The nanobody in this run covers a surface built from a helix, a neighbouring strand and the loops around them, with hydrophobic, aromatic and charged side chains close together. That surface belongs to a phage protein from an unclassified Nostoc.

Target sequence: MKIPNQLEFKGNTIEAHENHKGFEIIVTYYQPDPYDVGSYIYYIRNSSLELVVDSYKDRSYGEESLEKALNYARFTIENHLIEY

Starting nanobody: EVQLQASGGGFVQPGGSLRLSCAASGYSISDFNVGWFRQAPGKEREFVSAISSGGGGKTYYADSVKGRFTISRDNSKNTVYLQMNSLRAEDTATYYCAPEVPGLLPGTRLKDGYWGQGTQVTVSS

All structures and outcomes here are computed, and none has been tested at the bench. Residues are numbered sequentially along each chain, with no antibody scheme. Each round is compared with the baseline, the best design up to that point.

Is Val101→Thr better, worse or a tie? The binder's Val101, in CDR3, rests against target Val53, Thr76 and His80. The prediction is worse, and the variant finds no reliable pose. Threonine has valine's shape but trades a methyl for a hydroxyl, which probably suits this largely nonpolar spot poorly.

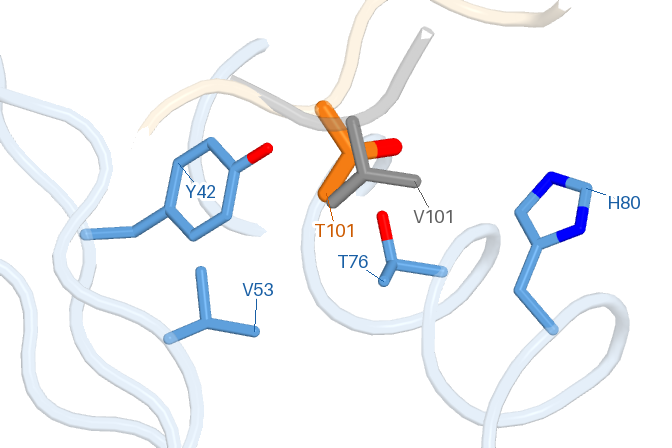
Val101→Thr beside target Tyr42, Val53, Thr76 and His80, with the old side chain gray, the new one orange and target residues blue. Here and below, any dashes link polar atoms that lie close in one sampled model; the description keeps to bonds found in a majority of the models.

Does Arg109→Tyr make a better binder? This CDR3 arginine pairs its backbone with target Ile82 and leans on Ile82 and Tyr84. No, it is predicted to be a poorer one, with no dependable placement on the target. A stiff ring may be hard to fit where a flexible chain lay.

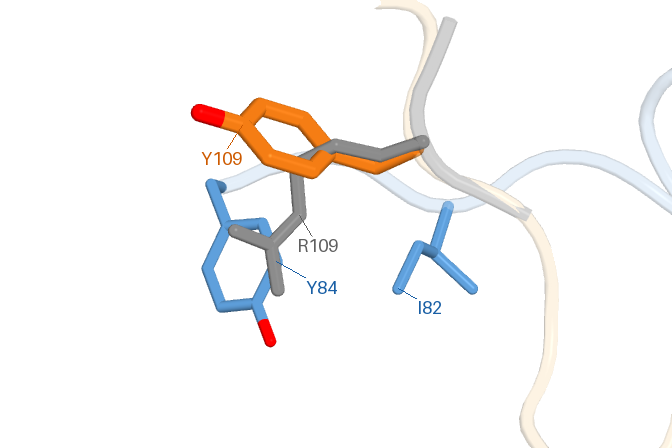
Arg109→Tyr with target Ile82 and Tyr84.

Does binding rise after Leu110→Gln? The leucine, also in CDR3, only grazes target His80, Leu81 and Ile82. No, predicted binding falls, and the pose becomes uncertain. Such light contacts explain little, though leucine may help hold the loop in shape.

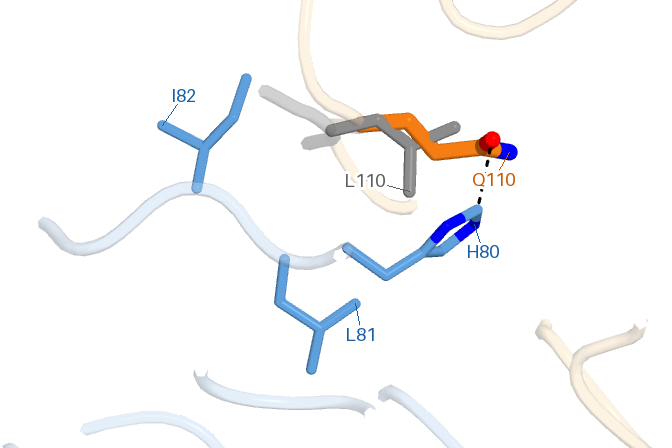
Leu110→Gln near target His80, Leu81 and Ile82.

How does Ser53→Tyr change binding? The binder's Ser53, in CDR2, hardly reaches target Tyr72. The swap boosts predicted binding and joins the baseline. The new tyrosine lies against target Tyr72 and Glu63 and hydrogen-bonds to the glutamate, apparently bridging a gap that serine is too short to cross.

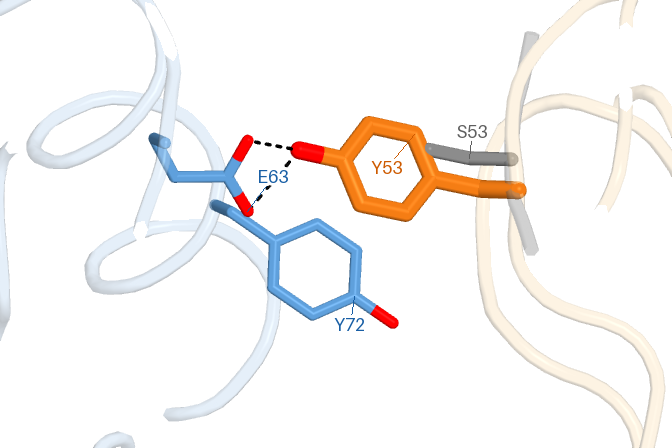
Ser53→Tyr with target Glu63 and Tyr72.

Does Ser52→Gly weaken or strengthen binding? This CDR2 serine has no lasting contact with the target. Neither: predicted binding is about steady, so serine stays. Glycine makes no lasting contact either, suggesting that little depends on this side chain.

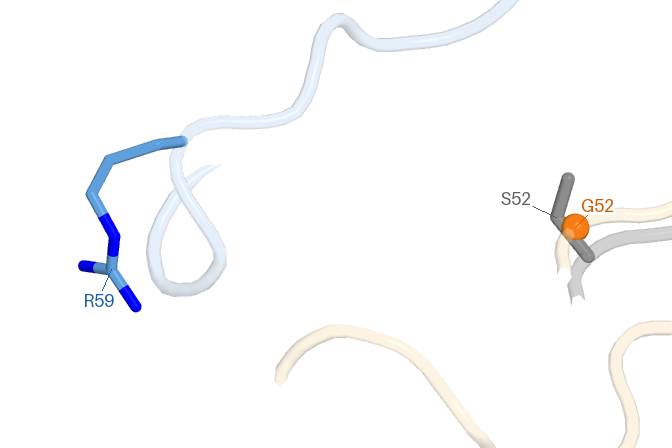
Ser52→Gly near target Arg59.

Where does Gly103→Ala land: better, worse or level? Gly103, in CDR3, makes a backbone hydrogen bond with the backbone of target Asp54. It comes out far worse in the prediction, without a trustworthy pose. The close approach may leave no room for a methyl, or the loop may need a bend that only glycine takes easily.

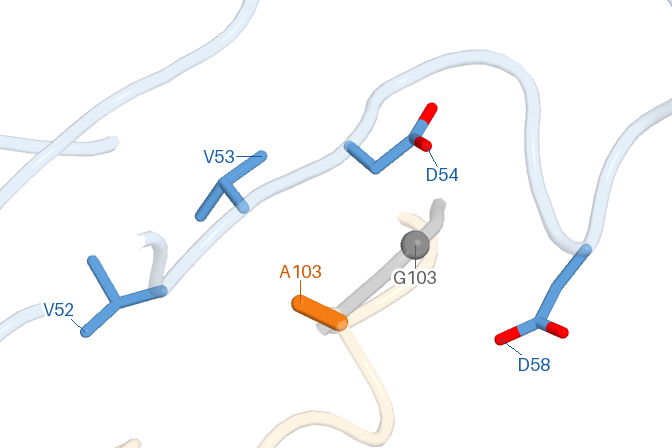
Gly103→Ala with target Val52, Val53, Asp54 and Asp58.

Is the Val101→Ile version a better binder than the baseline? Valine here still sits against target Val53, Thr76 and His80. Yes, it is predicted to be, and it becomes the baseline. Isoleucine touches the same residues, so its extra carbon may simply fill the space more snugly while keeping it nonpolar.

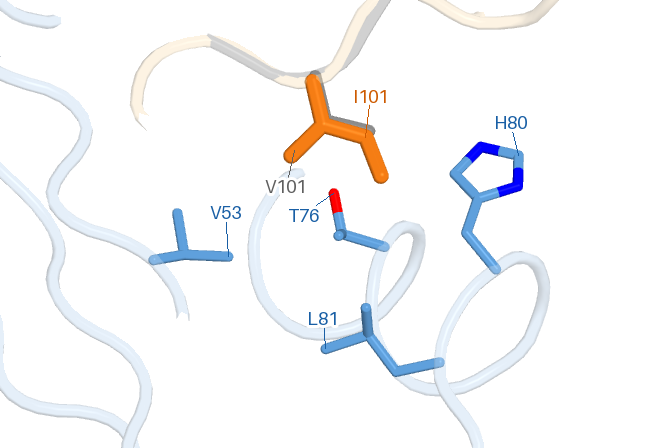
Val101→Ile among target Val53, Thr76, His80 and Leu81.

Will binding go up with Leu104→Asp? This CDR3 leucine brushes target Val52, Val53 and Leu81. No, predicted binding drops sharply, and no convincing pose emerges. All those neighbours are hydrophobic, so a carboxylate would probably give up water with nothing to compensate it.

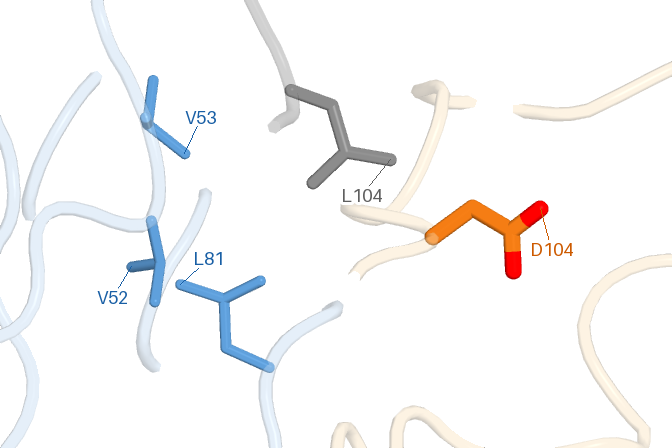
Leu104→Asp, laid onto the earlier design's pose, near target Val52, Val53 and Leu81.

What does Leu105→Phe do to binding? Leu105, in CDR3, lies on target Leu51, Val52 and Lys57, with its backbone bonded to that of Val52. Predicted binding stays much as it is, and leucine is kept. Phenylalanine retains those contacts and adds target Val53 and Asp54, while binder Pro102 reaches target Ser55. The ring seems to fit, but more contact brings no clear gain.

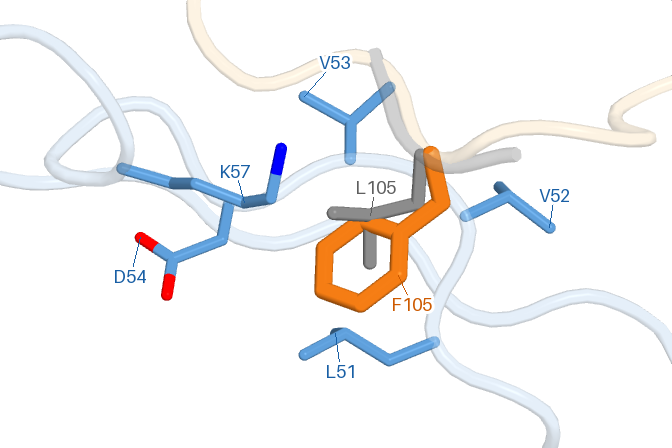
Leu105→Phe with target Leu51, Val52, Val53, Asp54 and Lys57.

Is binding weaker or stronger with Pro99→His? Pro99, near the start of CDR3, presses on target His80. It is predicted to be much weaker, and the complex has no reliable pose. Proline restricts the backbone, so histidine may loosen the loop's base as well as crowding the target.

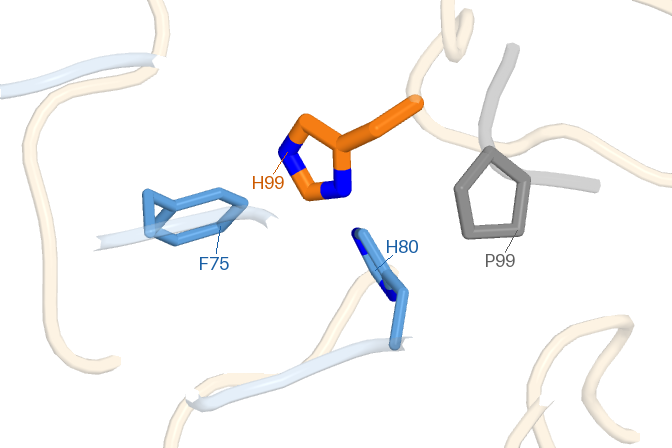
Pro99→His near target Phe75 and His80.

Better, worse or a tie for Glu100→Trp? In the baseline, this CDR3 glutamate forms a salt bridge with target Arg59. Better, says the prediction, and the swap is carried forward. Tryptophan settles against target Asp58 and Tyr61 and hydrogen-bonds to Asp58. Binder Asn33 also gains a hydrogen bond to target Tyr61, and the Gly103 backbone gains one to Asp58. A broad ring with a hydrogen-bond donor seems worth more here than an exposed charge pair.

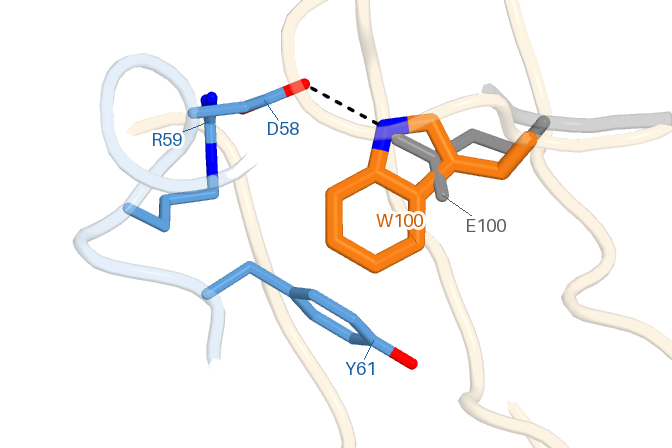
Glu100→Trp with target Asp58, Arg59 and Tyr61.

Do Leu105→Tyr and Asp112→Glu together make a better binder? Leu105 still covers target Leu51, Val52 and Lys57, while Asp112, also in CDR3, just skims target Ile82. Yes, a far better one by prediction, and both swaps enter the baseline.

Tyr105 keeps the backbone bond to target Val52 and spreads onto Val53 and Asp54, while Glu112 remains peripheral. The backbone of the binder's own Tyr61 now bonds to target Arg59, Trp100 leans on that arginine, and Pro102 meets target Ser55. Hydrogen bonds from Gly103 to target Asp58 and from Thr108 to target Val52 disappear. Tyrosine's hydroxyl might suit the polar edge of this patch, but phenylalanine touched the same residues and only tied, and neither swap is tested alone.

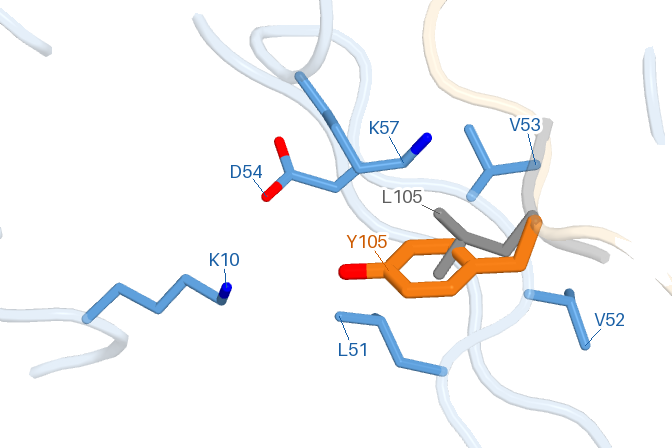
Leu105→Tyr with target Lys10, Leu51, Val52, Val53, Asp54 and Lys57.

Does Pro102→Ile raise binding? This CDR3 proline nestles against target Ser55 and Tyr61. No, predicted binding falls steeply. Isoleucine keeps only the tyrosine contact, binder Asn33 loses its hold on that same target residue, and framework Phe47 leaves target Arg59. Binder Val2 and Tyr27 pick up target Asn79, hinting that the nanobody shifts once proline no longer shapes the loop.

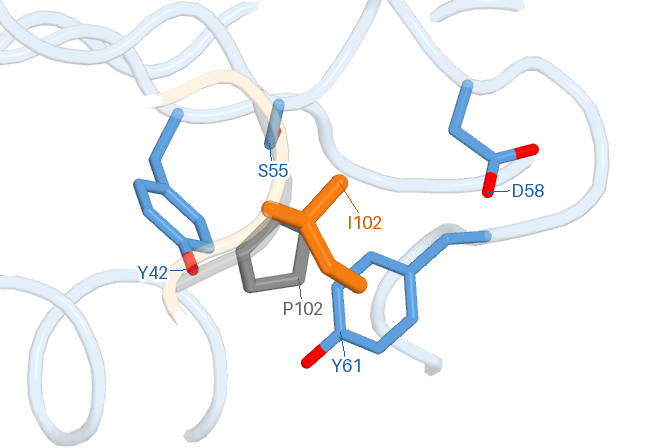
Pro102→Ile with target Tyr42, Ser55, Asp58 and Tyr61.

What effect does Arg109→Ser have? The arginine still touches target Ile82 and Tyr84 and pairs backbones with Ile82. It leaves predicted binding about the same, so arginine remains. Serine preserves those contacts, while binder Lys111 moves from target Ile82 to Leu81. The backbone bond probably matters more than the charge, although tyrosine's result on an earlier baseline suggests that not every side chain fits.

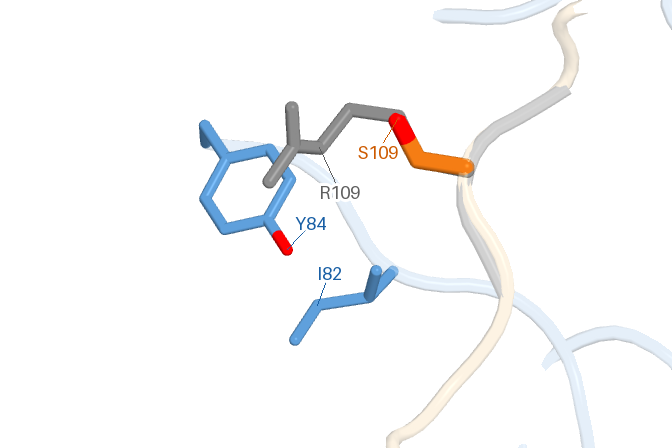
Arg109→Ser beside target Ile82 and Tyr84.

Does Asn33→Asp strengthen binding or weaken it? Asn33, in CDR1, touches target Tyr61 and Tyr72, hydrogen-bonding to the first and, through its backbone, to the second. It weakens predicted binding greatly. Aspartate keeps only the backbone bond. Binder Ser52 and Lys58 move in on target Tyr61 as Trp100 lets go, and the contacts around target Arg59 reshuffle. Replacing a neutral amide with a charge beside these rings likely upsets the whole cluster.

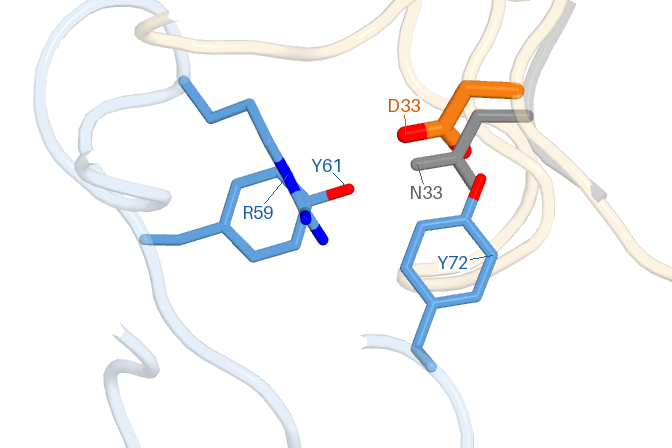
Asn33→Asp with target Arg59, Tyr61 and Tyr72.

Is Tyr53→Asp better, worse or even? The binder's Tyr53 hydrogen-bonds to target Glu63 and rests on it and on Tyr72. The computed answer is far worse. Aspartate still touches Tyr72 but puts a negative charge close to Glu63, so repulsion probably compounds the loss of the ring and its hydrogen bond. Binder contacts with target Tyr61 and Arg59 also thin out.

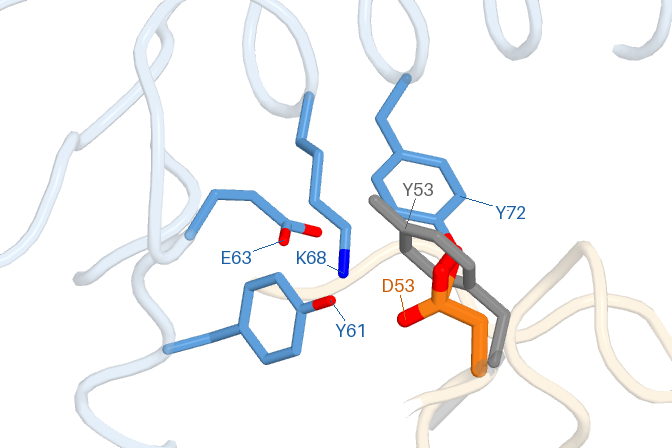
Tyr53→Asp with target Tyr61, Glu63, Lys68 and Tyr72.

Does going back with Ile101→Val give a better binder? Isoleucine sits against target Val53, Thr76 and His80. No, the two are predicted to be on par, and isoleucine stays. Valine makes the same contacts. The earlier advantage of the extra carbon apparently depends on the rest of the design, and may fade once other contacts support the loop.

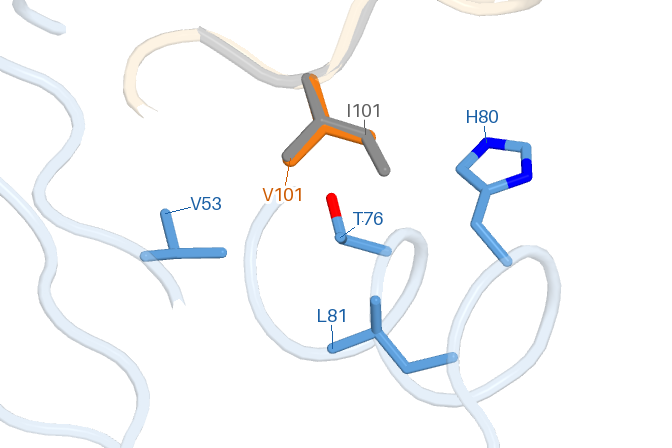
Ile101→Val among target Val53, Thr76, His80 and Leu81.

Does binding climb with Gly103→Asn and Thr108→Tyr? Gly103 pairs backbones with target Asp54, and Thr108, further along CDR3, rests on target Val52. No, predicted binding plunges, leaving no credible pose, and neither swap is kept. Alanine's result makes the loss of glycine a plausible cause, but the bulky tyrosine could contribute too.

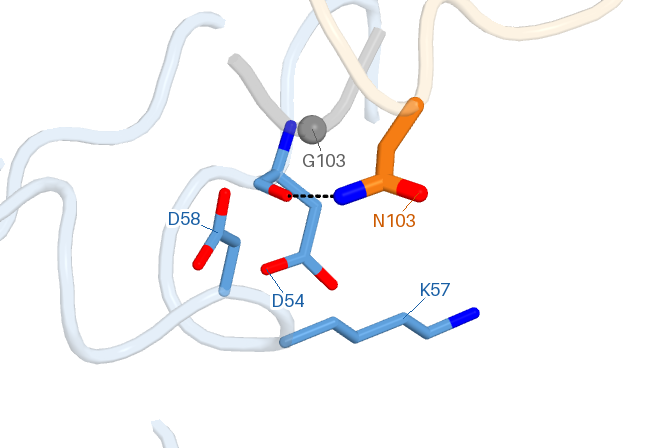
Gly103→Asn near target Asp54, Lys57 and Asp58.

The best design overall carries Ser53→Tyr, Glu100→Trp, Val101→Ile, Leu105→Tyr and Asp112→Glu. It is predicted to bind far better than the starting nanobody, with a confidently modelled interface.

Final nanobody: EVQLQASGGGFVQPGGSLRLSCAASGYSISDFNVGWFRQAPGKEREFVSAISYGGGGKTYYADSVKGRFTISRDNSKNTVYLQMNSLRAEDTATYYCAPWIPGLYPGTRLKEGYWGQGTQVTVSS

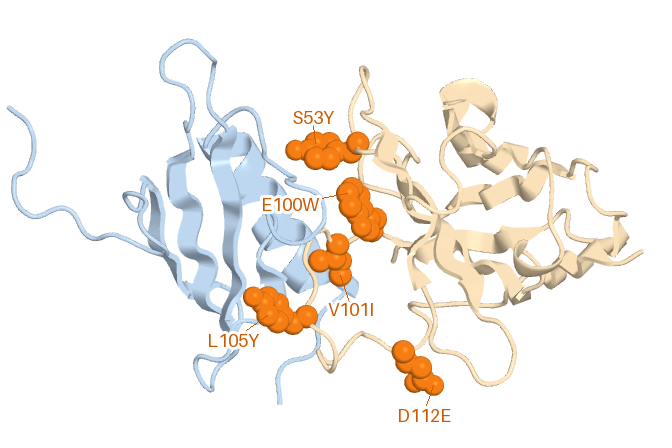
The final complex, with the target pale blue, the binder pale orange and side chains that differ from the start as orange spheres.

For this target, the predictions favor a CDR3 that bonds backbone to backbone: binder positions 103 and 105 with target Asp54 and Val52, and positions 109 and 111 with target Ile82 and His80. They favor keeping Pro99, Pro102 and Gly103, which probably shape that loop, along with the leucines at 104 and 110. Binder position 101 suits a branched nonpolar side chain, valine or isoleucine.

Around that core, the predictions favor aromatic rings that can also hydrogen-bond: binder Tyr53 against target Glu63 and Tyr72, Trp100 by target Arg59 and Tyr61, and Tyr105 on the strand around target Val52, this last supported only in combination with Glu112. Neutral Asn33 is preferred against the target's Tyr61 and Tyr72. The binder swaps to avoid are aspartate at 33, 53 or 104, threonine at 101, glutamine at 110, tyrosine at 109, and any that sacrifice the loop's Pro99, Pro102 or Gly103.